Side-chain replacements in a minibinder against a bacterial methyltransferase

The binder covers a stretch of a bacterial methyltransferase where an exposed helix, carrying a small hydrophobic patch among charged side chains, lies beside a group of largely polar loops. Acidic residues are scattered across both.

Target sequence: MGPCTDELHGRLLRILAESTKAKNVVEIGTGNGYSALWLCLGLKSTGGKLVTHEIDHEQVVLARANFKRAGVENLVTVVEGDAHRTVAQLKEPIDILFMDAEEGNLDYLNQLLPLVRPGGLILADNMRKPKPDPRFIKAITTNPNLETIFLNMQSTGISLTVKKD

Starting binder, 90 residues: MTKEEKEELVKDYLIILRLKKRKKEEIAELLKKLKKTKDEDEKDSIERKIYKKKRRLGRMSGSFDQDFKNFLKNELSAEELDKILSSYMG

Folding the sequences together gives this model.
Amino acid sequence: MGPCTDELHGRLLRILAESTKAKNVVEIGTGNGYSALWLCLGLKSTGGKLVTHEIDHEQVVLARANFKRAGVENLVTVVEGDAHRTVAQLKEPIDILFMDAEEGNLDYLNQLLPLVRPGGLILADNMRKPKPDPRFIKAITTNPNLETIFLNMQSTGISLTVKKD
Amino acid sequence: MTKEEKEELVKDYLIILRLKKRKKEEIAELLKKLKKTKDEDEKDSIERKIYKKKRRLGRMSGSFDQDFKNFLKNELSAEELDKILSSYMG
């Protein structure tokens, strides 16, 4: 994995947030906030907001500091905790769902797909290397209400899915 | 930058060092578990976890880590940095 990979995925996220005029974006797996910063750059032009979920307290502290330093803390809410539980509080239709947790993509898809609006986007990181969870792949490629493409991007890969209805 | 802002940056850097140490330890434990694992589906799951943790570690250790260290050196004199680090480490 190289620095080029993270930037390419970040630029894609920014482009999609901006071009779809996203208002409500959800991220699972904040980390240090790198991907969230790219999303926020797109959301500055749309007036939208990001809710990002992170279980690791030290990552939450660092991510919040990075958002403050970048001047985007008013666009992003960091929810600390196990995302299986914390996503239950979400009520707003989701325009973009980005899944970047260490595991559990299928669980999060099942919980959050009903909140993704028709025409909303779902992205999952690391869909080329290593071998992704085959149950998740099956879920996003065989559901007739989902249309999926896998983008290799000279990177670890990222899936892009649109919810039809 | 204010003294308080410089101290916050040093605190953030020390958080990064703790996170890197913890991620390395988590990877080491998963590698030990992988050696003991025979089931192919379970091996794949462990490998995915290792890969994701390595990617997150790389975000903290590669050019980002070097850029952060360079930023601190440009914002602090050697004496200021030594004083802050000595105060925090003591």
């Amino acid at each position: 994995m190289g620095p080029c990979t993270d930037e390419l995925h970040g630029r894609l996220l920014r482009i999609l947030a901006e071009s779809t005029k996203a208002k409500n974006v959800v991220e699972i797996g904040t980390g240090n906030g790198y991907s969230a910063l790219w999303l926020c750059l797109g959301l500055k032009s749309t007036g939208g907001k990001l809710v990002t979920h992170e279980i690791d307290h030290e990552q939450v502290v660092l991510a919040r500091a990075n958002f403050k330093r970048a001047g985007v803390e008013n666009l992003v809410t960091v929810v600390e905790g196990d995302a299986h539980r914390t996503v239950a509080q979400l009520k707003e239709p989701i325009d973009i769902l980005f899944m970047d947790a260490e595991e559990g993509n299928l669980d999060y898809l099942n919980q959050l797909l009903p909140l993704v609006r028709p025409g909303g986007l779902i992205l999952a990181d690391n869909m080329r290397k290593p071998k992704p969870d085959p149950r998740f792949i099956k879920a996003i490629t065989t559901n007739p209400n989902l249309e999926t493409i896998f983008l290799n991007m000279q990177s670890t890969g990222i899936s892009l899915t649109v919810k039809k209805d | 930058m204010t003294k308080e802002e410089k101290e916050e940056l040093v605190k953030d850097y020390l958080i990064i060092l703790r996170l890197k140490k913890r991620k390395k330890e988590e990877i080491a434990e998963l590698l030990k578990k992988l050696k003991k694992t025979k089931d192919e589906d379970e091996k794949d799951s462990i490998e995915r976890k290792i890969y994701k943790k390595k990617r997150r570690l790389g975000r903290m250790s590669g050019s980002f880590d070097q850029d952060f260290k360079n930023f601190l050196k440009n914002e602090l004199s050697a004496e200021e940095l030594d004083k802050i680090l000595s105060s925090y480490m003591g």

The binder's first helix lies against target Glu58, Gln59 and Leu62. Its second helix presents lysines and arginines to target Asp6, Asp100 and Glu102, and reaches the loop around Pro130. All structures and binding effects described here, however plausible, are computed predictions rather than measurements. Each design is made from the best one so far, called the reference, and compared with it.

1. Changing binder Lys53 to His, in the second helix, leaves predicted binding about the same. The lysine's salt bridge with target Glu102 becomes a hydrogen bond, and packing on that residue persists, which may be why the exchange is tolerated. The starting binder remains the reference.

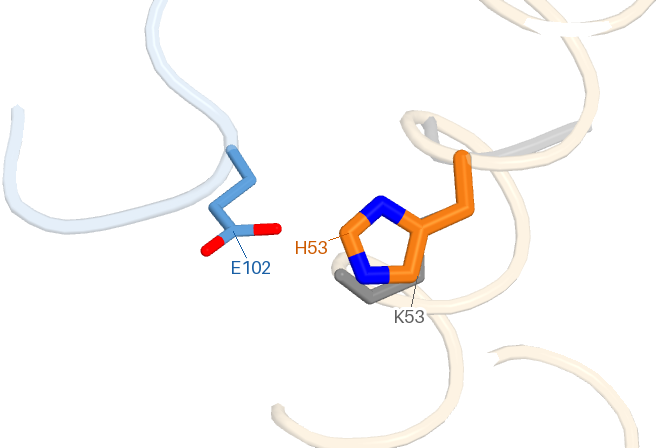
Lys53 to His beside target Glu102, with the old side chain in gray, the new one in orange and target residues in blue. Only one of the repeated predictions is pictured each time, with dashes for its possible hydrogen bonds; the description keeps to bonds found in a majority of the models.

2. With Leu19 to Asn in the first helix, the design is predicted to bind about as well as the reference. Leucine packs against target Glu58 and Gln59, while asparagine hydrogen bonds to both and still rests on Glu58. Polar contacts seem to make up for the lost hydrophobic surface. The replacement is not kept.

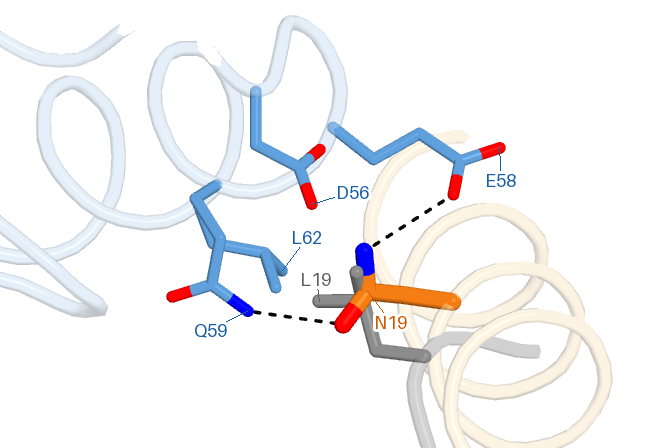
Leu19 to Asn, with target Asp56, Glu58, Gln59 and Leu62.

3. Ile16 to Tyr, also in the first helix, is predicted to bind better and becomes the reference. The local contacts do not explain this, since isoleucine packs against target Leu62 and tyrosine only grazes it. The benefit may be indirect: binder Ile15 now meets target Glu58, and binder Lys23 pairs with target Asp56, although salt bridges are lost elsewhere.

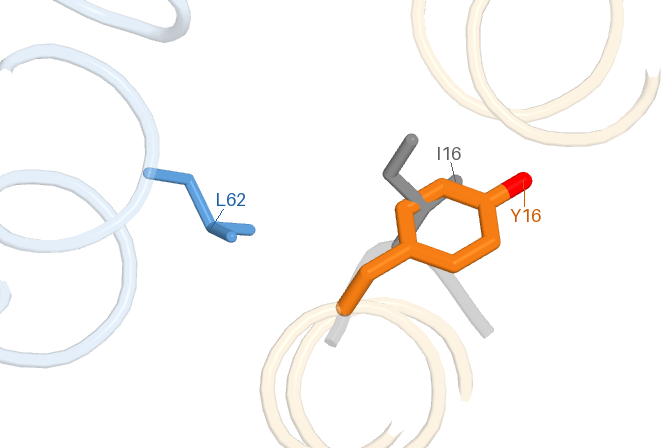
Ile16 to Tyr next to target Leu62.

4. Ile15 to Val and Leu19 to Phe together improve predicted binding, and both are carried forward. Valine keeps the contacts with target Glu58 and Leu62 and adds Val61. The phenylalanine ring covers target Glu58 and Gln59, as leucine does, and extends to Asp56. The first helix plausibly fits the target more fully, though neither replacement can be credited alone.

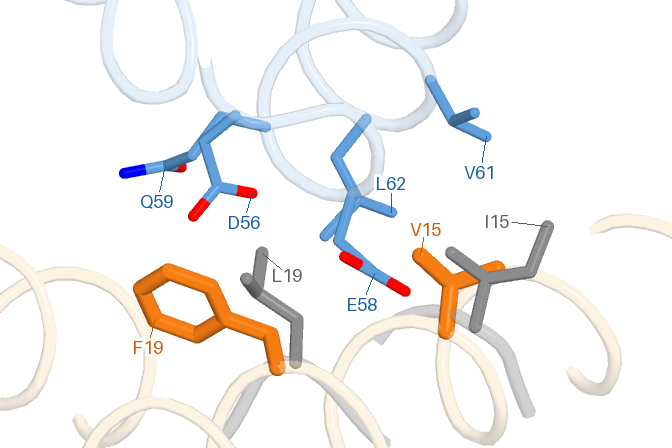
Ile15 to Val and Leu19 to Phe, with target Asp56, Glu58, Gln59, Val61 and Leu62.

5. A design combining Asp12 to Trp, Val15 to Asn, Phe19 to Arg and Lys52 to Trp is predicted to bind far worse and is dropped. In the reference, binder Asp12 and Lys52 form salt bridges with target Arg69 and Asp100 respectively, while binder Val15 and Phe19 lie against the target helix. The altered binder cannot be placed reliably, so its contacts and the cause of the loss are unknown.

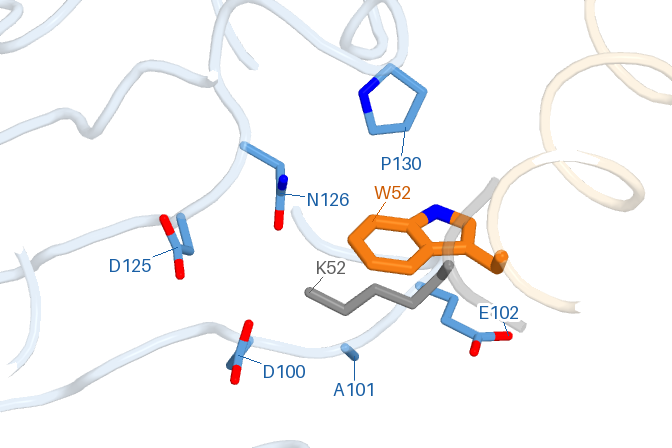
Lys52 to Trp, with target Asp100, Glu102, Asn126 and Pro130.

6. Predicted binding is worse with Arg18 to Glu, Arg56 to Lys, Arg59 to His and Phe64 to Ile, so the reference stands. Binder positions 18 and 59 lose their salt bridges to target Glu58 and Asp6, and position 64 leaves target Leu62. Binder Lys56 pairs with target Glu102 but lacks the arginine's backbone hydrogen bonds and its bridge to target Glu54. Poorer charge matching probably contributes, but the effects cannot be separated.

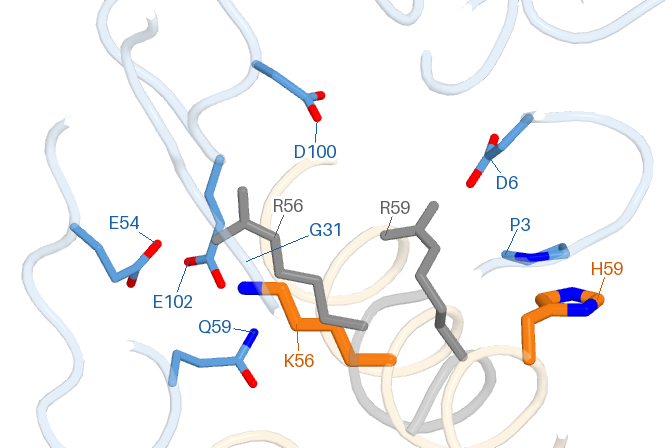
Arg56 to Lys and Arg59 to His, with target Asp6, Gly31, Glu54, Asp100 and Glu102.

7. Tyr51 to Asn with Lys53 to Arg, both in the second helix, is predicted to bind far worse, and neither is kept. The tyrosine spans target Lys129, Pro130 and Thr156, whereas asparagine reaches only Pro130. Arginine preserves the salt bridge to target Glu102, though with less packing. Loss of the ring looks the likelier cause, but it is not tested alone.

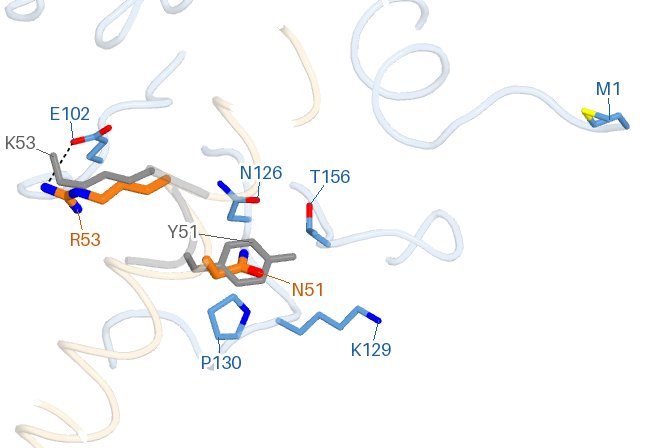
Tyr51 to Asn and Lys53 to Arg, with target Glu102, Lys129, Pro130 and Thr156.

8. Taking Phe19 to Ala gives a design predicted to bind worse. The methyl group still touches target Glu58 but cannot reach Asp56 or Gln59. Because this replacement is made alone, it suggests that the ring's broad coverage is useful in itself. The reference keeps its phenylalanine.

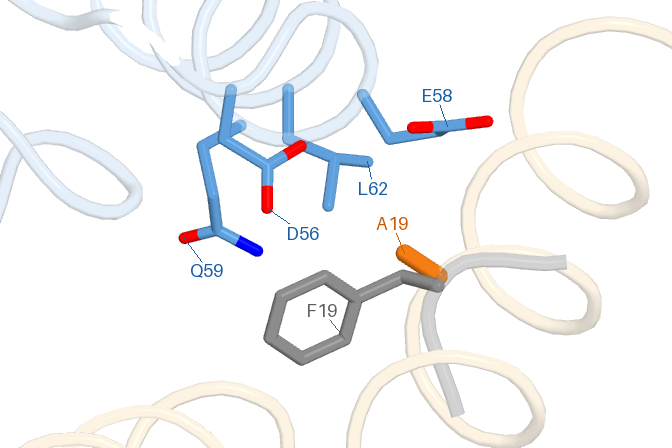
Phe19 to Ala, with target Asp56, Glu58, Gln59 and Leu62.

9. With Lys23 to Tyr, Lys52 to Phe, Lys53 to Arg and Asp67 to Ile, the design is predicted to bind better, and all four enter the reference. Binder position 23 trades a salt bridge with target Asp56 for a hydrogen bond to Gln59. Position 52 gives up its bridge to target Asp100 and lays a ring against Glu102, Asn126 and Pro130. Binder Arg53 maintains the pairing with Glu102, and Ile67 leans on target Arg69, where aspartate has no lasting contact. Added packing may outweigh the lost charge pairs, but the gain belongs to the set.

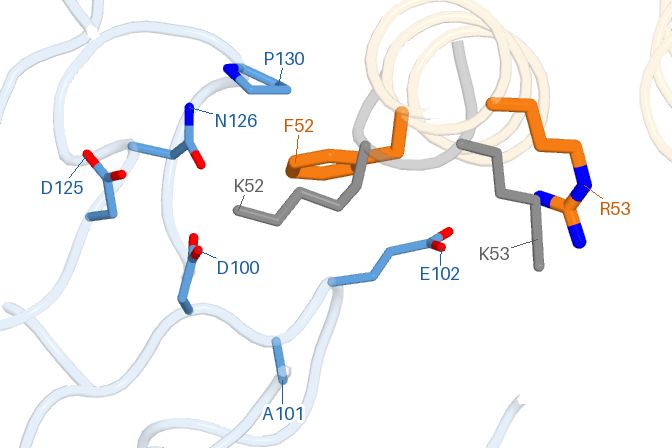
Lys52 to Phe and Lys53 to Arg, with target Asp100, Glu102, Asn126 and Pro130.

10. Phe64 to Ser, in the second helix, makes predicted binding far worse and is discarded. The ring sits across target Leu62, Ala65 and Asn66, while the small polar serine finds no stable partner. The binder shifts, and its Met60 and Ile67 lose contact with target Gln59 and Arg69. The phenylalanine appears to anchor this end of the helix.

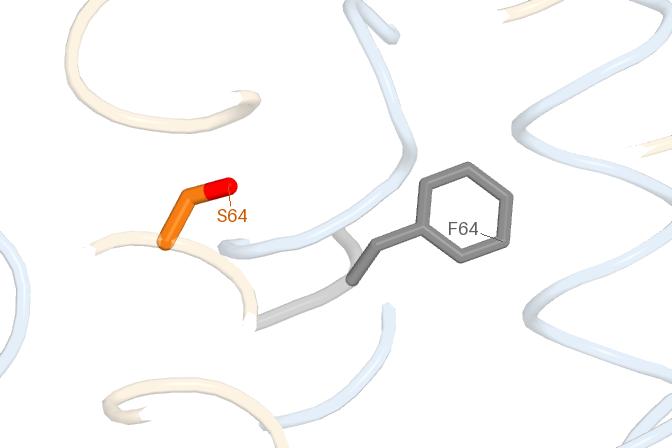
Phe64 to Ser, with the old binder superimposed on the new pose.

11. Next door, Ser63 to Leu is predicted to bind worse, so serine stays. Its hydroxyl can hydrogen bond with amides, and the residue makes such bonds to target Asn32 and Asn66. Leucine merely rests against Asn32. Hydrophobic bulk seems a poor substitute between these polar partners.

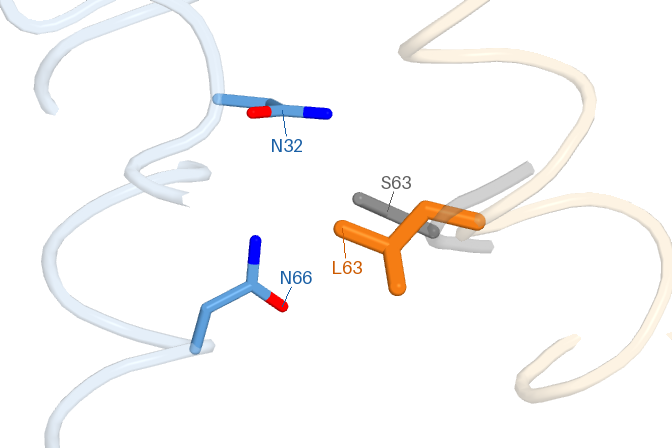
Ser63 to Leu, with target Asn32 and Asn66.

12. The design carrying Met60 to His is predicted to bind far worse and is set aside. Methionine fits among target Asn32, Gln59 and Leu62. Histidine still contacts all three, now hydrogen bonding to Gln59, so its own contacts hardly explain so large a loss. However, binder Arg59 and Ser63 both lose hydrogen bonds to target Asn32, suggesting that the rigid ring disturbs a fit that flexible methionine allows.

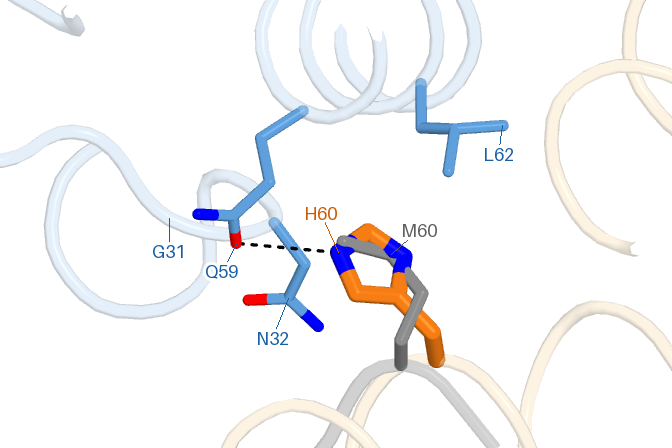
Met60 to His, with target Gly31, Asn32, Gln59 and Leu62.

13. Combining Asp12 to Asn, Arg22 to Gln, Arg53 to Gln and Arg59 to Pro gives far worse predicted binding, leaving the reference unchanged. The aspartate only brushes the target, but the three arginines form salt bridges with target Asp56, Glu58, Glu102 and Asp6. Those charges are removed, and proline may also distort the second helix. No dependable binding geometry emerges, so both explanations remain inferences.

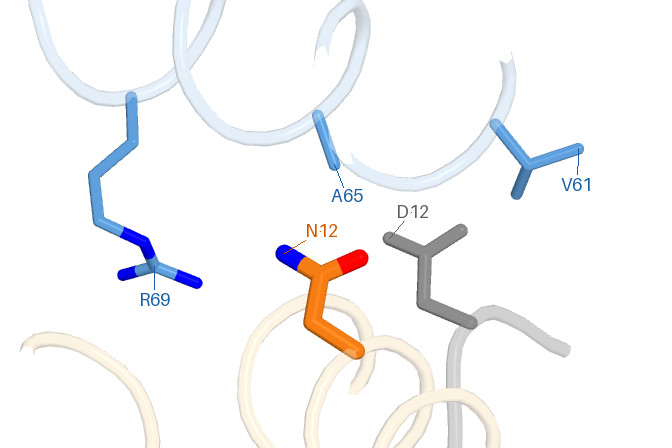
Asp12 to Asn, with target Val61, Ala65 and Arg69.

14. Phe19 to Glu is predicted to bind far worse and is not adopted. Like the ring, glutamate lies against target Glu58 and Leu62, and it hydrogen bonds to Gln59. But it puts a negative charge near target Asp56, and binder Arg22 loses its bridge to Glu58. Since neutral asparagine is tolerated in place of leucine here, charge is a likelier problem than polarity.

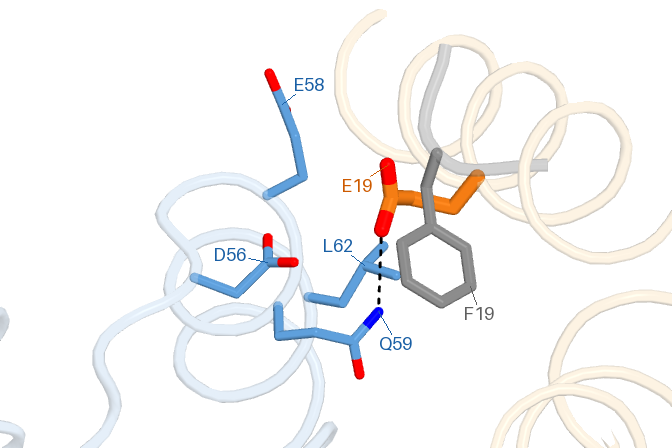
Phe19 to Glu, with target Asp56, Glu58, Gln59 and Leu62.

15. Thr37 to Glu, in a binder loop, makes no appreciable difference to predicted binding. Neither side chain has a persistent contact with the target, which probably accounts for the indifference. The reference retains threonine.

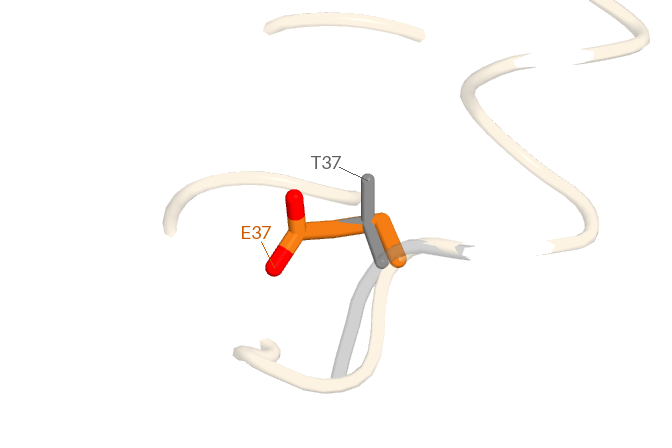
Thr37 to Glu in the binder.

The best design overall is design 9, which is predicted to bind far better than the start, with a confidently modelled interface. It carries Ile15 to Val, Ile16 to Tyr, Leu19 to Phe, Lys23 to Tyr, Lys52 to Phe, Lys53 to Arg and Asp67 to Ile.

Final sequence: MTKEEKEELVKDYLVYLRFKKRYKEEIAELLKKLKKTKDEDEKDSIERKIYFRKRRLGRMSGSFDQIFKNFLKNELSAEELDKILSSYMG

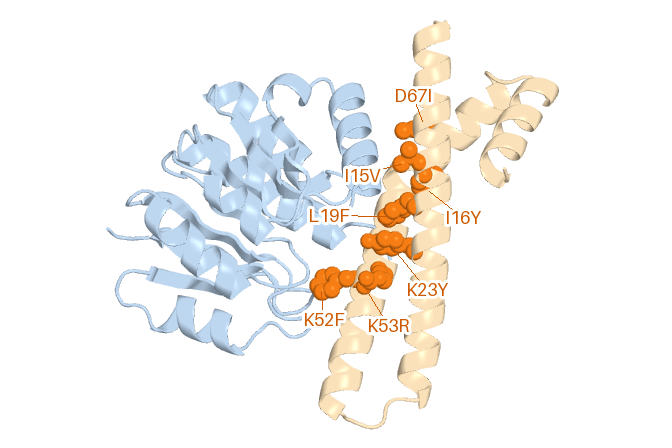
The final complex, with the target in pale blue, the binder in pale orange and side chains that differ from the start as orange spheres.

Against this target, the predictions favor hydrophobic cover for the helix around Leu62. The clearest evidence is for aromatic rings at binder positions 19 and 64 and a flexible methionine at 60. Tyrosine at 16 also helps, perhaps indirectly. Binder Val15 and Ile67 extend this cover, and binder Tyr51 and Phe52 lie against target Pro130, though these four are tested only in combinations.

Around that packing, the predictions favor matched polar groups: a small hydrogen-bonding side chain at binder position 63, arginines at 18 and 22 for the target's Asp56 and Glu58 patch, at 53 and 56 for target Glu102, and at 55 and 59 for target Asp6. They disfavor an acid at binder position 19, small side chains at 19 or 64, histidine at 60, leucine at 63, and combinations that remove several interface arginines at once.